How can a small helical protein cover a patch of hydrophobic side chains while also accommodating the charged groups and exposed backbone around it? That is the problem posed by this site on UPF0758 protein SPJ_1027 from Streptococcus pneumoniae, approached here with a 75-residue minibinder of two helices joined by a loop. All the structures and effects on binding described below are computed predictions, not laboratory measurements.

The target sequence is: MYSISFQEDSLLPRERLAKEGVEALSNQELLAILLRTGTRQVSVFEIAQKVLNNLSSLTDLKKMTLQELQSLSGIGRVKAIELQAMIELGHRIHKHETLEMESILSSQKLAKKMQQELGDKKQEHLVALYLNTQNQIIHQQTIFIGSVTRSIAEPREILHYAIKHMATSLILVHNHPSGAVAPSQNDDHVTKLVKEACELMGIVLLDHLIVSHSNYFSYREKTDLI

The starting binder sequence is: SRLERELRRVFRLVFRDRREYFRTEALADELRDAGFPRPGDRALFFRYKREAERLHERIWREFKRLLDLLEEIRQ

Predicted structure:
């Protein structure tokens, strides 16, 4: 009977990285490289698999303490320290890359993205985008679905998420199912209310976008309200 | 009115405490990015991180007070 025929290649993880590139490696293979060696009883591949088996998601690696890592067979104090250091460095690299890439947003790029998400919706959706000090979007929240023209948008819910995520600025986006993107009197009123509430709390309303399938309107580009 | 003055006062507290939160976080980041160059910098880093956490909790309480005041004004 056929049992273990799928181990055709025997490339070690470092050899695979050199020959095929880092993208070709599994998480187990990456960990094996970083752990370097196993013990006399347990291969480095088995140790790597035990680390992964302790996780419900890969992001849980950041949460493991030195003590938790050392509880795994084959991971002593030195390997646990090295693993934690590497995990933290990887986290800082990701944080740095996020700041560099997402801090360069334009209203045209954002409008195009939001047109794809909202432009064909049959009801009005009011969405708030929350940003950090580097103008990176840290949270997107649907505030309201339905007839915005008949309701007064409450700054309370918009500000709730700003406080929850400690946002420094936000952008409002909504769609007009009609396809027209000219703002209504109610849109102007909501914009003024949200701007005033934000200013009192030290939050900046960067823009309010109205999108449709084919077009957009930006309060920052077209008005003095923002 | 007395409620409106209290509302404005709570808005100013949120504004002030949010500014201090971000300042405190930046100070912690500066210490770490510099590599903790002086003795005691690691202890100071952890003090800033704890203070930022306390400020966030305070800001939540102030925001809840703000929401209560808004509800009282509507009645």
């Amino acid at each position: 009977m056929y049992s273990i025929s799928f181990q055709e290649d025997s490339l070690l993880p470092r050899e695979r990285l050199a020959k095929e590139g880092v993208e070709a490696l599994s998480n187990q293979e990456l960990l094996a490289i970083l752990l370097r060696t196993g013990t006399r009883q347990v291969s480095v591949f088995e140790i790597a698999q035990k680390v992964l088996n302790n996780l419900s998601s890969l992001t849980d690696l950041k949460k493991m303490t030195l003590q938790e890592l050392q509880s795994l067979s084959g991971i002593g104090r030195v390997k646990a320290i090295e693993l934690q250091a590497m995990i933290e460095l990887g986290h800082r690299i990701h944080k740095h890359e996020t700041l560099e890439m997402e801090s360069i947003l334009s209203s045209q790029k954002l409008a195009k993205k939001m047109q794809q998400e909202l432009g064909d919706k049959k009801q009005e959706h009011l969405v708030a985008l929350y940003l950090n000090t580097q103008n990176q979007i840290i949270h997107q929240q649907t505030i309201f679905i339905g007839s915005v023209t008949r309701s007064i948008a409450e700054p309370r819910e918009i500000l709730h998420y700003a406080i929850k995520h400690m946002a420094t600025s936000l952008i409002l986006v909504h769609n007009h199912p009609s396809g027209a993107v000219a703002p209504s009197q109610n849109d102007d009123h909501v914009t003024k209310l949200v701007k005033e509430a934000c200013e009192l709390m030290g939050i900046v309303l960067l823009d309010h976008l109205i999108v449709s399938h084919s077009n957009y309107f930006s309060y920052r580009e077209k008005t003095d309200l923002i | 009115s007395r409620l409106e003055r209290e509302l404005r006062r709570v808005f100013r507290l949120v504004f002030r405490d949010r500014r201090e939160y971000f300042r405190t976080e930046a100070l912690a980041d500066e210490l770490r990015d510099a590599g903790f160059p002086r003795p005691g910098d690691r202890a100071l880093f952890f003090r800033y991180k704890r203070e930022a956490e306390r400020l966030h909790e305070r800001i939540w309480r102030e925001f809840k007070r703000l929401l209560d005041l808004l509800e009282e004004i509507r009645q």

At the outset, the binder's first helix lies against target Met166, Leu200 and Met201, while its second runs along the target helix bearing Arg156, His160 and Ile163. Each step edits the working design, meaning the best binder so far. Numbered residues belong to the binder unless marked as the target's.

The first step puts phenylalanine in place of Trp60, on the second helix, and the design ranks worse. The smaller ring still meets target His160, Ile163 and Lys164, but farther along the helix Glu71 and Arg74 lose their salt bridges to target Arg156 and Glu154. The larger indole may help seat the helix, and Trp60 stays.

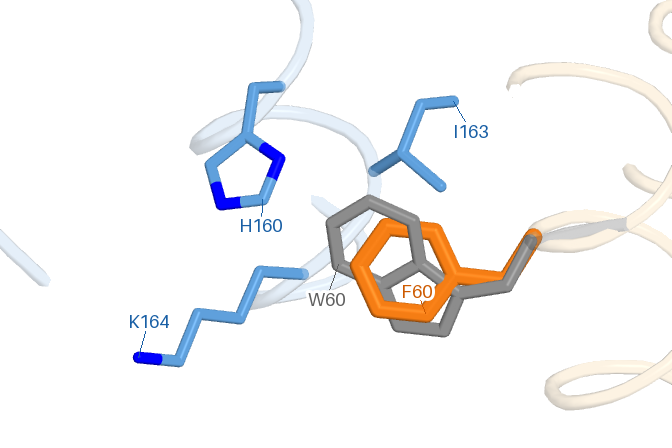
Phenylalanine (new, orange) in place of Trp60 (old, gray), with target His160, Ile163 and Lys164 in blue. Dashes in these pictures mark polar contacts in a single prediction; the text follows the consensus of the predictions, so the two can differ.

With methionine in place of Leu67, also on the second helix, predicted affinity increases. Both residues rest against target Arg156, so no new partner explains the gain. Perhaps unbranched, flexible methionine fits better along the arginine's hydrocarbon stem. Met67 enters the working design.

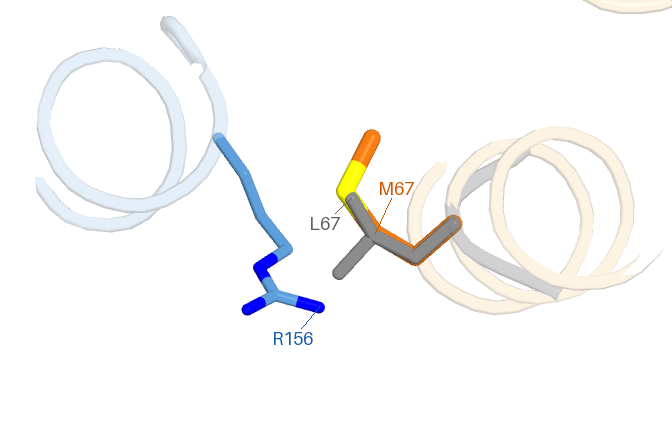
Methionine in place of Leu67, beside target Arg156.

Arginine in place of Phe15, on the first helix, leaves the ranking about the same. It gives up the ring's contact with target Leu200, keeps target Met201 and Gly202, and hydrogen-bonds to the backbone of target Glu199. The polar gain plausibly offsets the lost packing, and the edit is not kept.

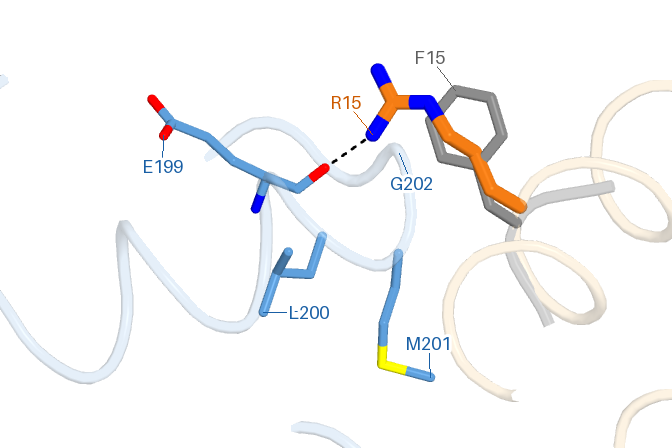
Arginine in place of Phe15, with target Glu199, Leu200, Met201 and Gly202.

The next step pairs tyrosine in place of Phe36 with methionine in place of Trp60, and predicted affinity hardly moves. In the loop, tyrosine keeps its contacts with target Ala24 and Ser26 and adds a hydrogen bond to the alanine's backbone. Methionine reaches target Ile163 and Lys164 but misses His160. A gain could be masking a loss; neither edit is adopted.

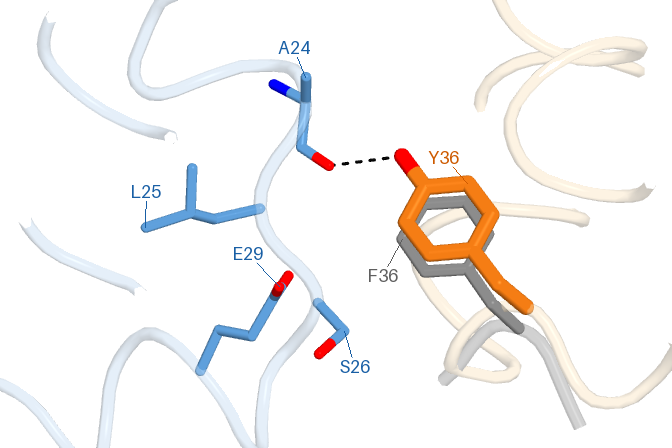
Tyrosine in place of Phe36, near target Ala24, Leu25, Ser26 and Glu29.

Asparagine in place of Lys64, on the second helix, is computed to be unfavorable. The lysine has no consistent partner, and asparagine only grazes target Arg156. Ile59 loses touch with target Met166, but other contacts form, so the cause is unclear. Lys64 remains.

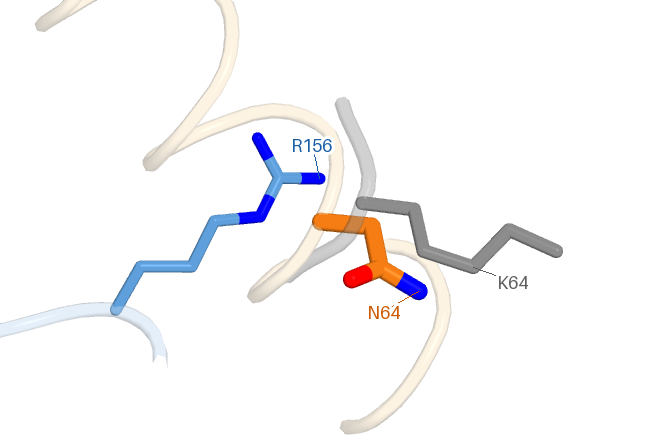
Asparagine in place of Lys64, near target Arg156.

With serine in place of Tyr21 and tyrosine in place of Phe45, the modelled interface deteriorates sharply. Beforehand, Tyr21 on the first helix covers target Met166, and Phe45 on the second meets target Ala24. Afterward, the binder cannot be placed reliably. Removing a ring from the methionine or crowding a hydroxyl against the alanine could each be responsible, and both edits are dropped.

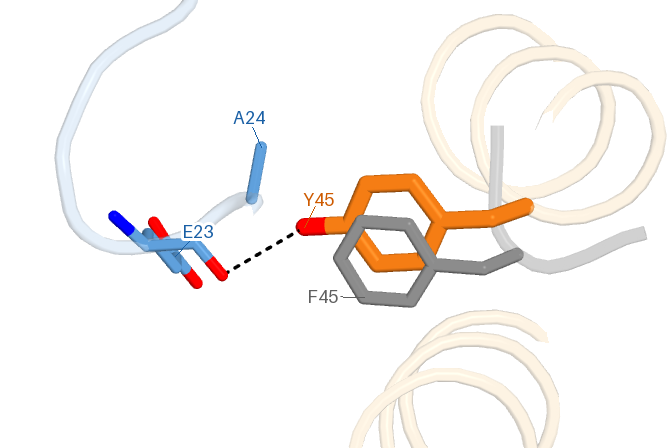
Tyrosine in place of Phe45, with target Glu23 and Ala24.

Valine in place of Phe11 comes together with tryptophan in place of Met67, and the modelled interface improves. On the first helix, valine keeps target Leu200 but releases target Met201. The indole spreads beyond target Arg156 to Ile152, Pro155 and Ala197, while the binder's Leu66 and Leu70 settle onto target Leu200. This step alone cannot divide the credit, and both edits are carried forward.

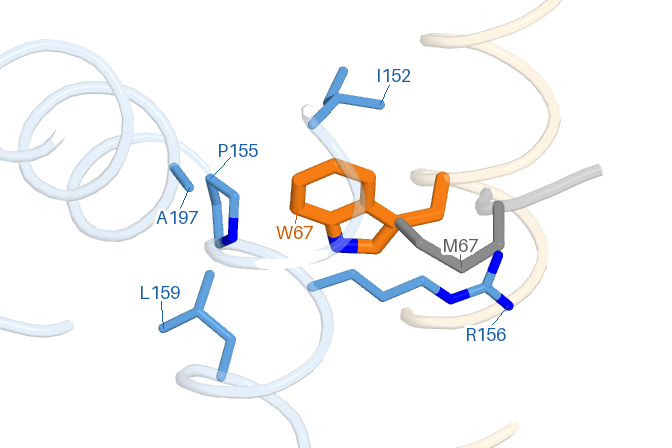
Tryptophan in place of Met67, among target Ile152, Pro155, Arg156, Leu159 and Ala197.

Given histidine in place of Arg42 and glycine in place of Trp60, both on the second helix, predicted affinity decreases. Histidine replaces a close approach of like charges with a hydrogen bond to target Arg16, but forfeits the salt bridge to target Glu29. Glycine leaves only a faint contact with target Ile163 and generally destabilizes helices. Either edit could contribute, and neither is kept.

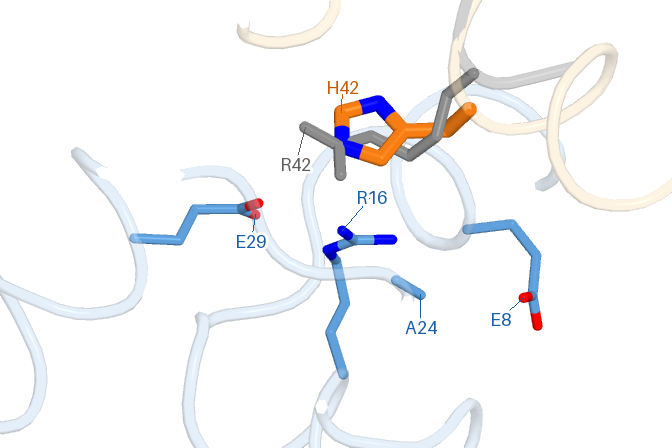
Histidine in place of Arg42, with target Glu8, Arg16, Ala24 and Glu29.

Valine in place of Trp60, tried alone, ranks worse. Where the indole spans target His160, Ile163 and Lys164, valine just brushes the isoleucine, and Val11, Leu66 and Leu70 all come away from target Leu200. A short, branched side chain apparently cannot cover this stretch of target helix, so tryptophan stays.

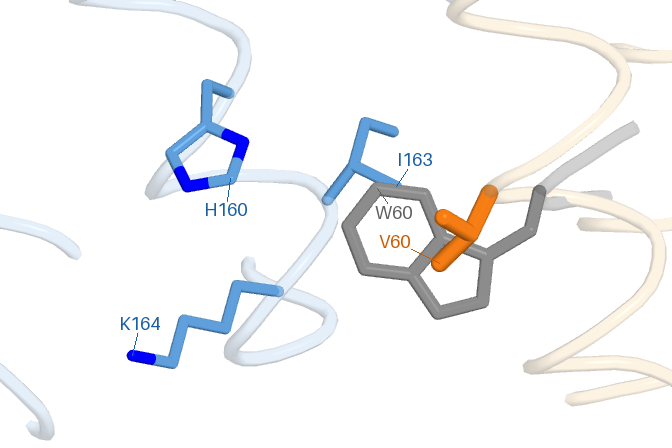
Valine in place of Trp60, facing target His160, Ile163 and Lys164.

Tyrosine in place of Trp67 is computed to be roughly neutral. It retains target Arg156 while giving up target Ile152, Pro155 and Ala197, which suggests that the indole's extra reach is worth little. The working design is unchanged.

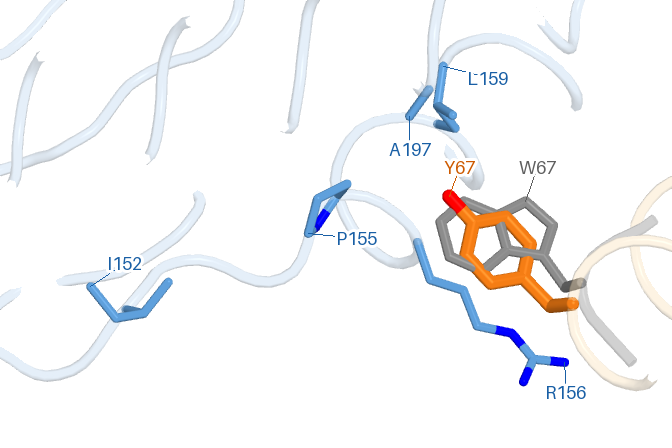
Tyrosine in place of Trp67, with target Ile152, Pro155, Arg156 and Ala197.

With leucine in place of Val14, on the first helix, the modelled interface deteriorates. Valine sits against target Met201, whereas leucine, although larger, scarcely meets it. Val11 and Leu66 also lose target Leu200, hinting that the added bulk disturbs the neighboring packing. Val14 is retained.

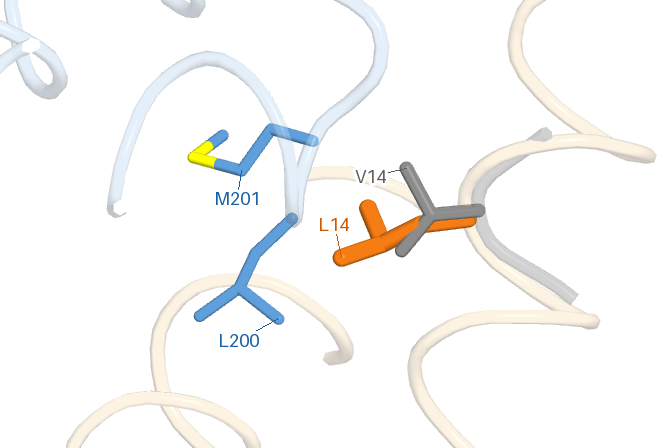
Leucine in place of Val14, beside target Leu200 and Met201.

Tyrosine in place of Arg32 and isoleucine in place of Phe46 together rank about level with the working design. On the first helix, tyrosine still touches target Glu23 but loses the hydrogen bond to its backbone, along with contacts to target Ala24 and Leu25. On the second, isoleucine lets go of target Glu20. New hydrogen bonds from the binder's backbone to target Asn27 may compensate. Both edits are set aside.

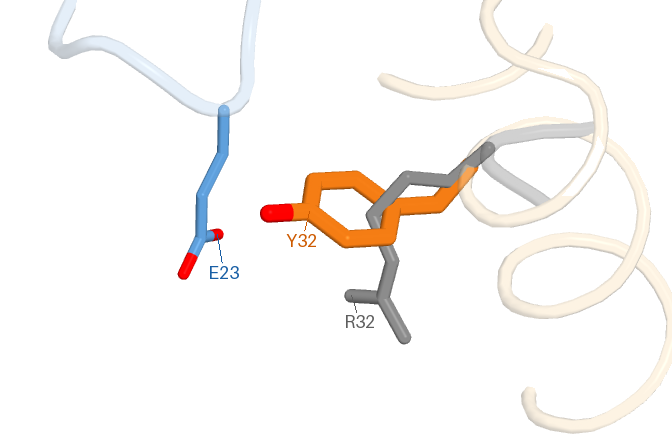
Tyrosine in place of Arg32, next to target Glu23.

Methionine in place of Trp67 is computed to be slightly favorable. Packing at this position narrows to target Arg156, which also gains a salt bridge from Asp68. Methionine is kept, so the working design now differs from that of the second step only by Val11. This points to valine as the source of the earlier joint gain, perhaps because it leaves room for Leu66 and Leu70 to approach target Leu200.

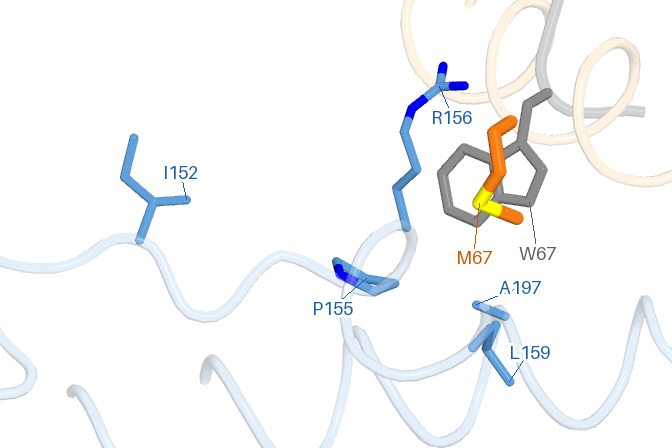
Methionine in place of Trp67, with target Ile152, Pro155, Arg156 and Ala197.

Valine in place of Phe46 makes little difference to predicted affinity. The ring lies against target Glu20 and Ala24, while valine finds no lasting partner. Those contacts seem dispensable, though new packing elsewhere, including Leu7 on target Leu200, may cushion their loss. Phe46 stays.

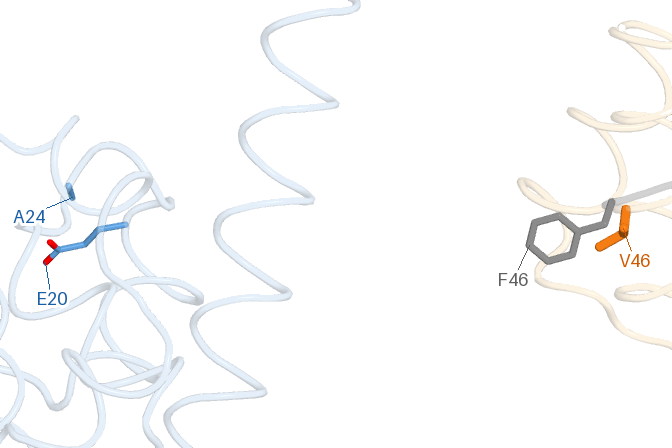
Valine in place of Phe46, near target Glu20 and Ala24.

In the loop, arginine in place of Gly40 leaves the modelled interface about as good as before. Neither residue engages the target consistently, so the added charge presumably has little to act on. The edit is not adopted.

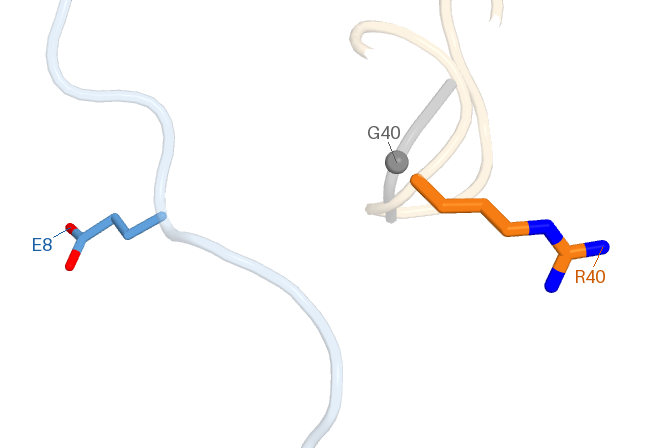
Arginine in place of Gly40, with target Glu8.

Arginine in place of Phe15 is now combined with asparagine in place of Lys64, and the ranking holds about steady. Arginine trades contact with target Gly202 for hydrogen bonds to the backbone of target Glu199 and Leu200. Asparagine hydrogen-bonds to target Arg156, while Leu66 loses target Leu200. Asparagine's earlier penalty is not apparent here, suggesting that its effect depends on its surroundings. Neither edit goes forward.

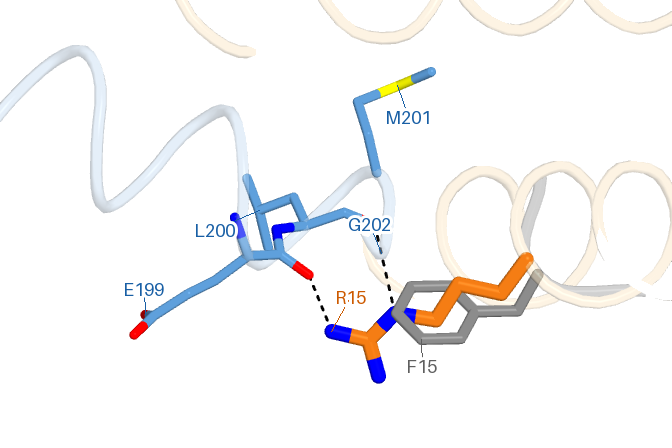
Arginine in place of Phe15, alongside target Glu199 through Gly202.

Leucine in place of Arg42 is computed to be neither a clear gain nor a clear loss. Arginine pairs with target Glu29 but also lies close to the positive charge of target Arg16. Leucine drops both interactions and touches target Ala24. Removing an attraction and a repulsion together may balance out, and Arg42 remains.

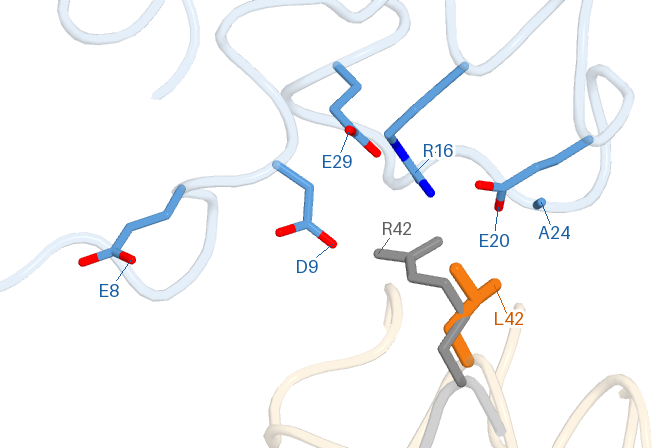
Leucine in place of Arg42, among target Arg16, Glu20, Ala24 and Glu29.

With tyrosine in place of Arg18 and tryptophan in place of Asp68, predicted affinity decreases steeply. On the first helix, arginine hydrogen-bonds to the backbone of both target Ala167 and Met201; tyrosine keeps only the first bond, despite added packing on target Ile163 and Met166. On the second, tryptophan hardly reaches target Arg156, which loses its salt bridges with both Asp68 and Glu71, and the binder shifts position. Aromatic bulk seems a poor substitute for these polar links, but the blame cannot be divided. Both edits are discarded.

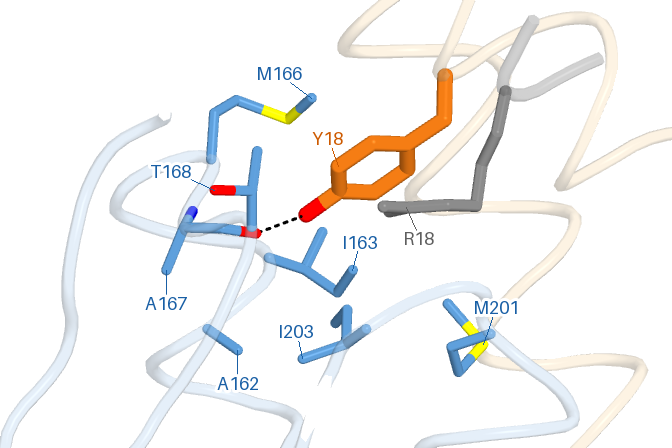
Tyrosine in place of Arg18, with target Ile163, Met166, Ala167, Met201 and Ile203.

Valine in place of Trp60, this time with Met67 present, ranks far worse. Broad coverage of target His160, Ile163 and Lys164 again shrinks to a glancing contact with the isoleucine, and Phe63 loses target Arg156 and Met201. As before, the disturbance appears to spread beyond the edited position, and Trp60 is kept.

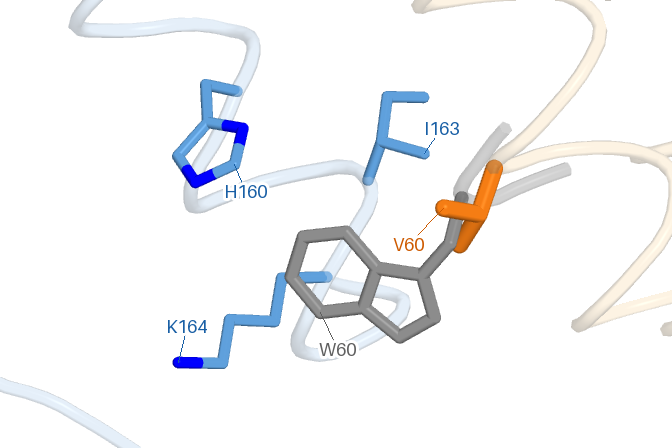
Valine in place of Trp60, beside target His160, Ile163 and Lys164.

The best design overall comes from the thirteenth step and carries valine in place of Phe11 and methionine in place of Leu67. It ranks far better than the start, and its interface is predicted with confidence.

Its sequence is: SRLERELRRVVRLVFRDRREYFRTEALADELRDAGFPRPGDRALFFRYKREAERLHERIWREFKRLMDLLEEIRQ

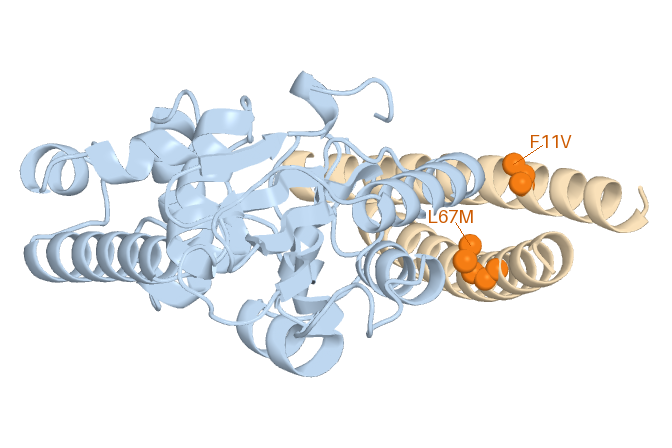
The whole complex, with the target pale blue, the binder pale orange, and binder Val11 and Met67 as orange spheres.

For this target, the predictions favor closely fitted hydrophobic packing edged by polar links. The clearest preference is for tryptophan at binder position 60, lying across target His160, Ile163 and Lys164, with Ile59 and Phe63 packing alongside. Phenylalanine and valine rank worse there, and methionine breaks even only in a paired edit. Facing target Leu200 and Met201, smaller side chains are favored: valine over phenylalanine at position 11, and valine over leucine at position 14. Against target Arg156, the preferred arrangement is methionine at position 67, with carboxylates at 68 and 71 to meet the charge. Aromatic rings at 67 offer no advantage over methionine.

The predictions also support keeping Arg18 for its bonds to the target backbone, Asp68 for its salt bridge, and the rings of Tyr21 and Phe45 on target Met166 and Ala24, although that evidence comes only from paired edits. Lys64 is safer left alone, while positions 15, 32, 36, 40, 42 and 46 each accept a substitution, alone or in a pair, with little net effect. The changes to avoid are shrinking Trp60, adding bulk at positions 11 and 14, and trading the polar links of Arg18 and Asp68 together for aromatic surface.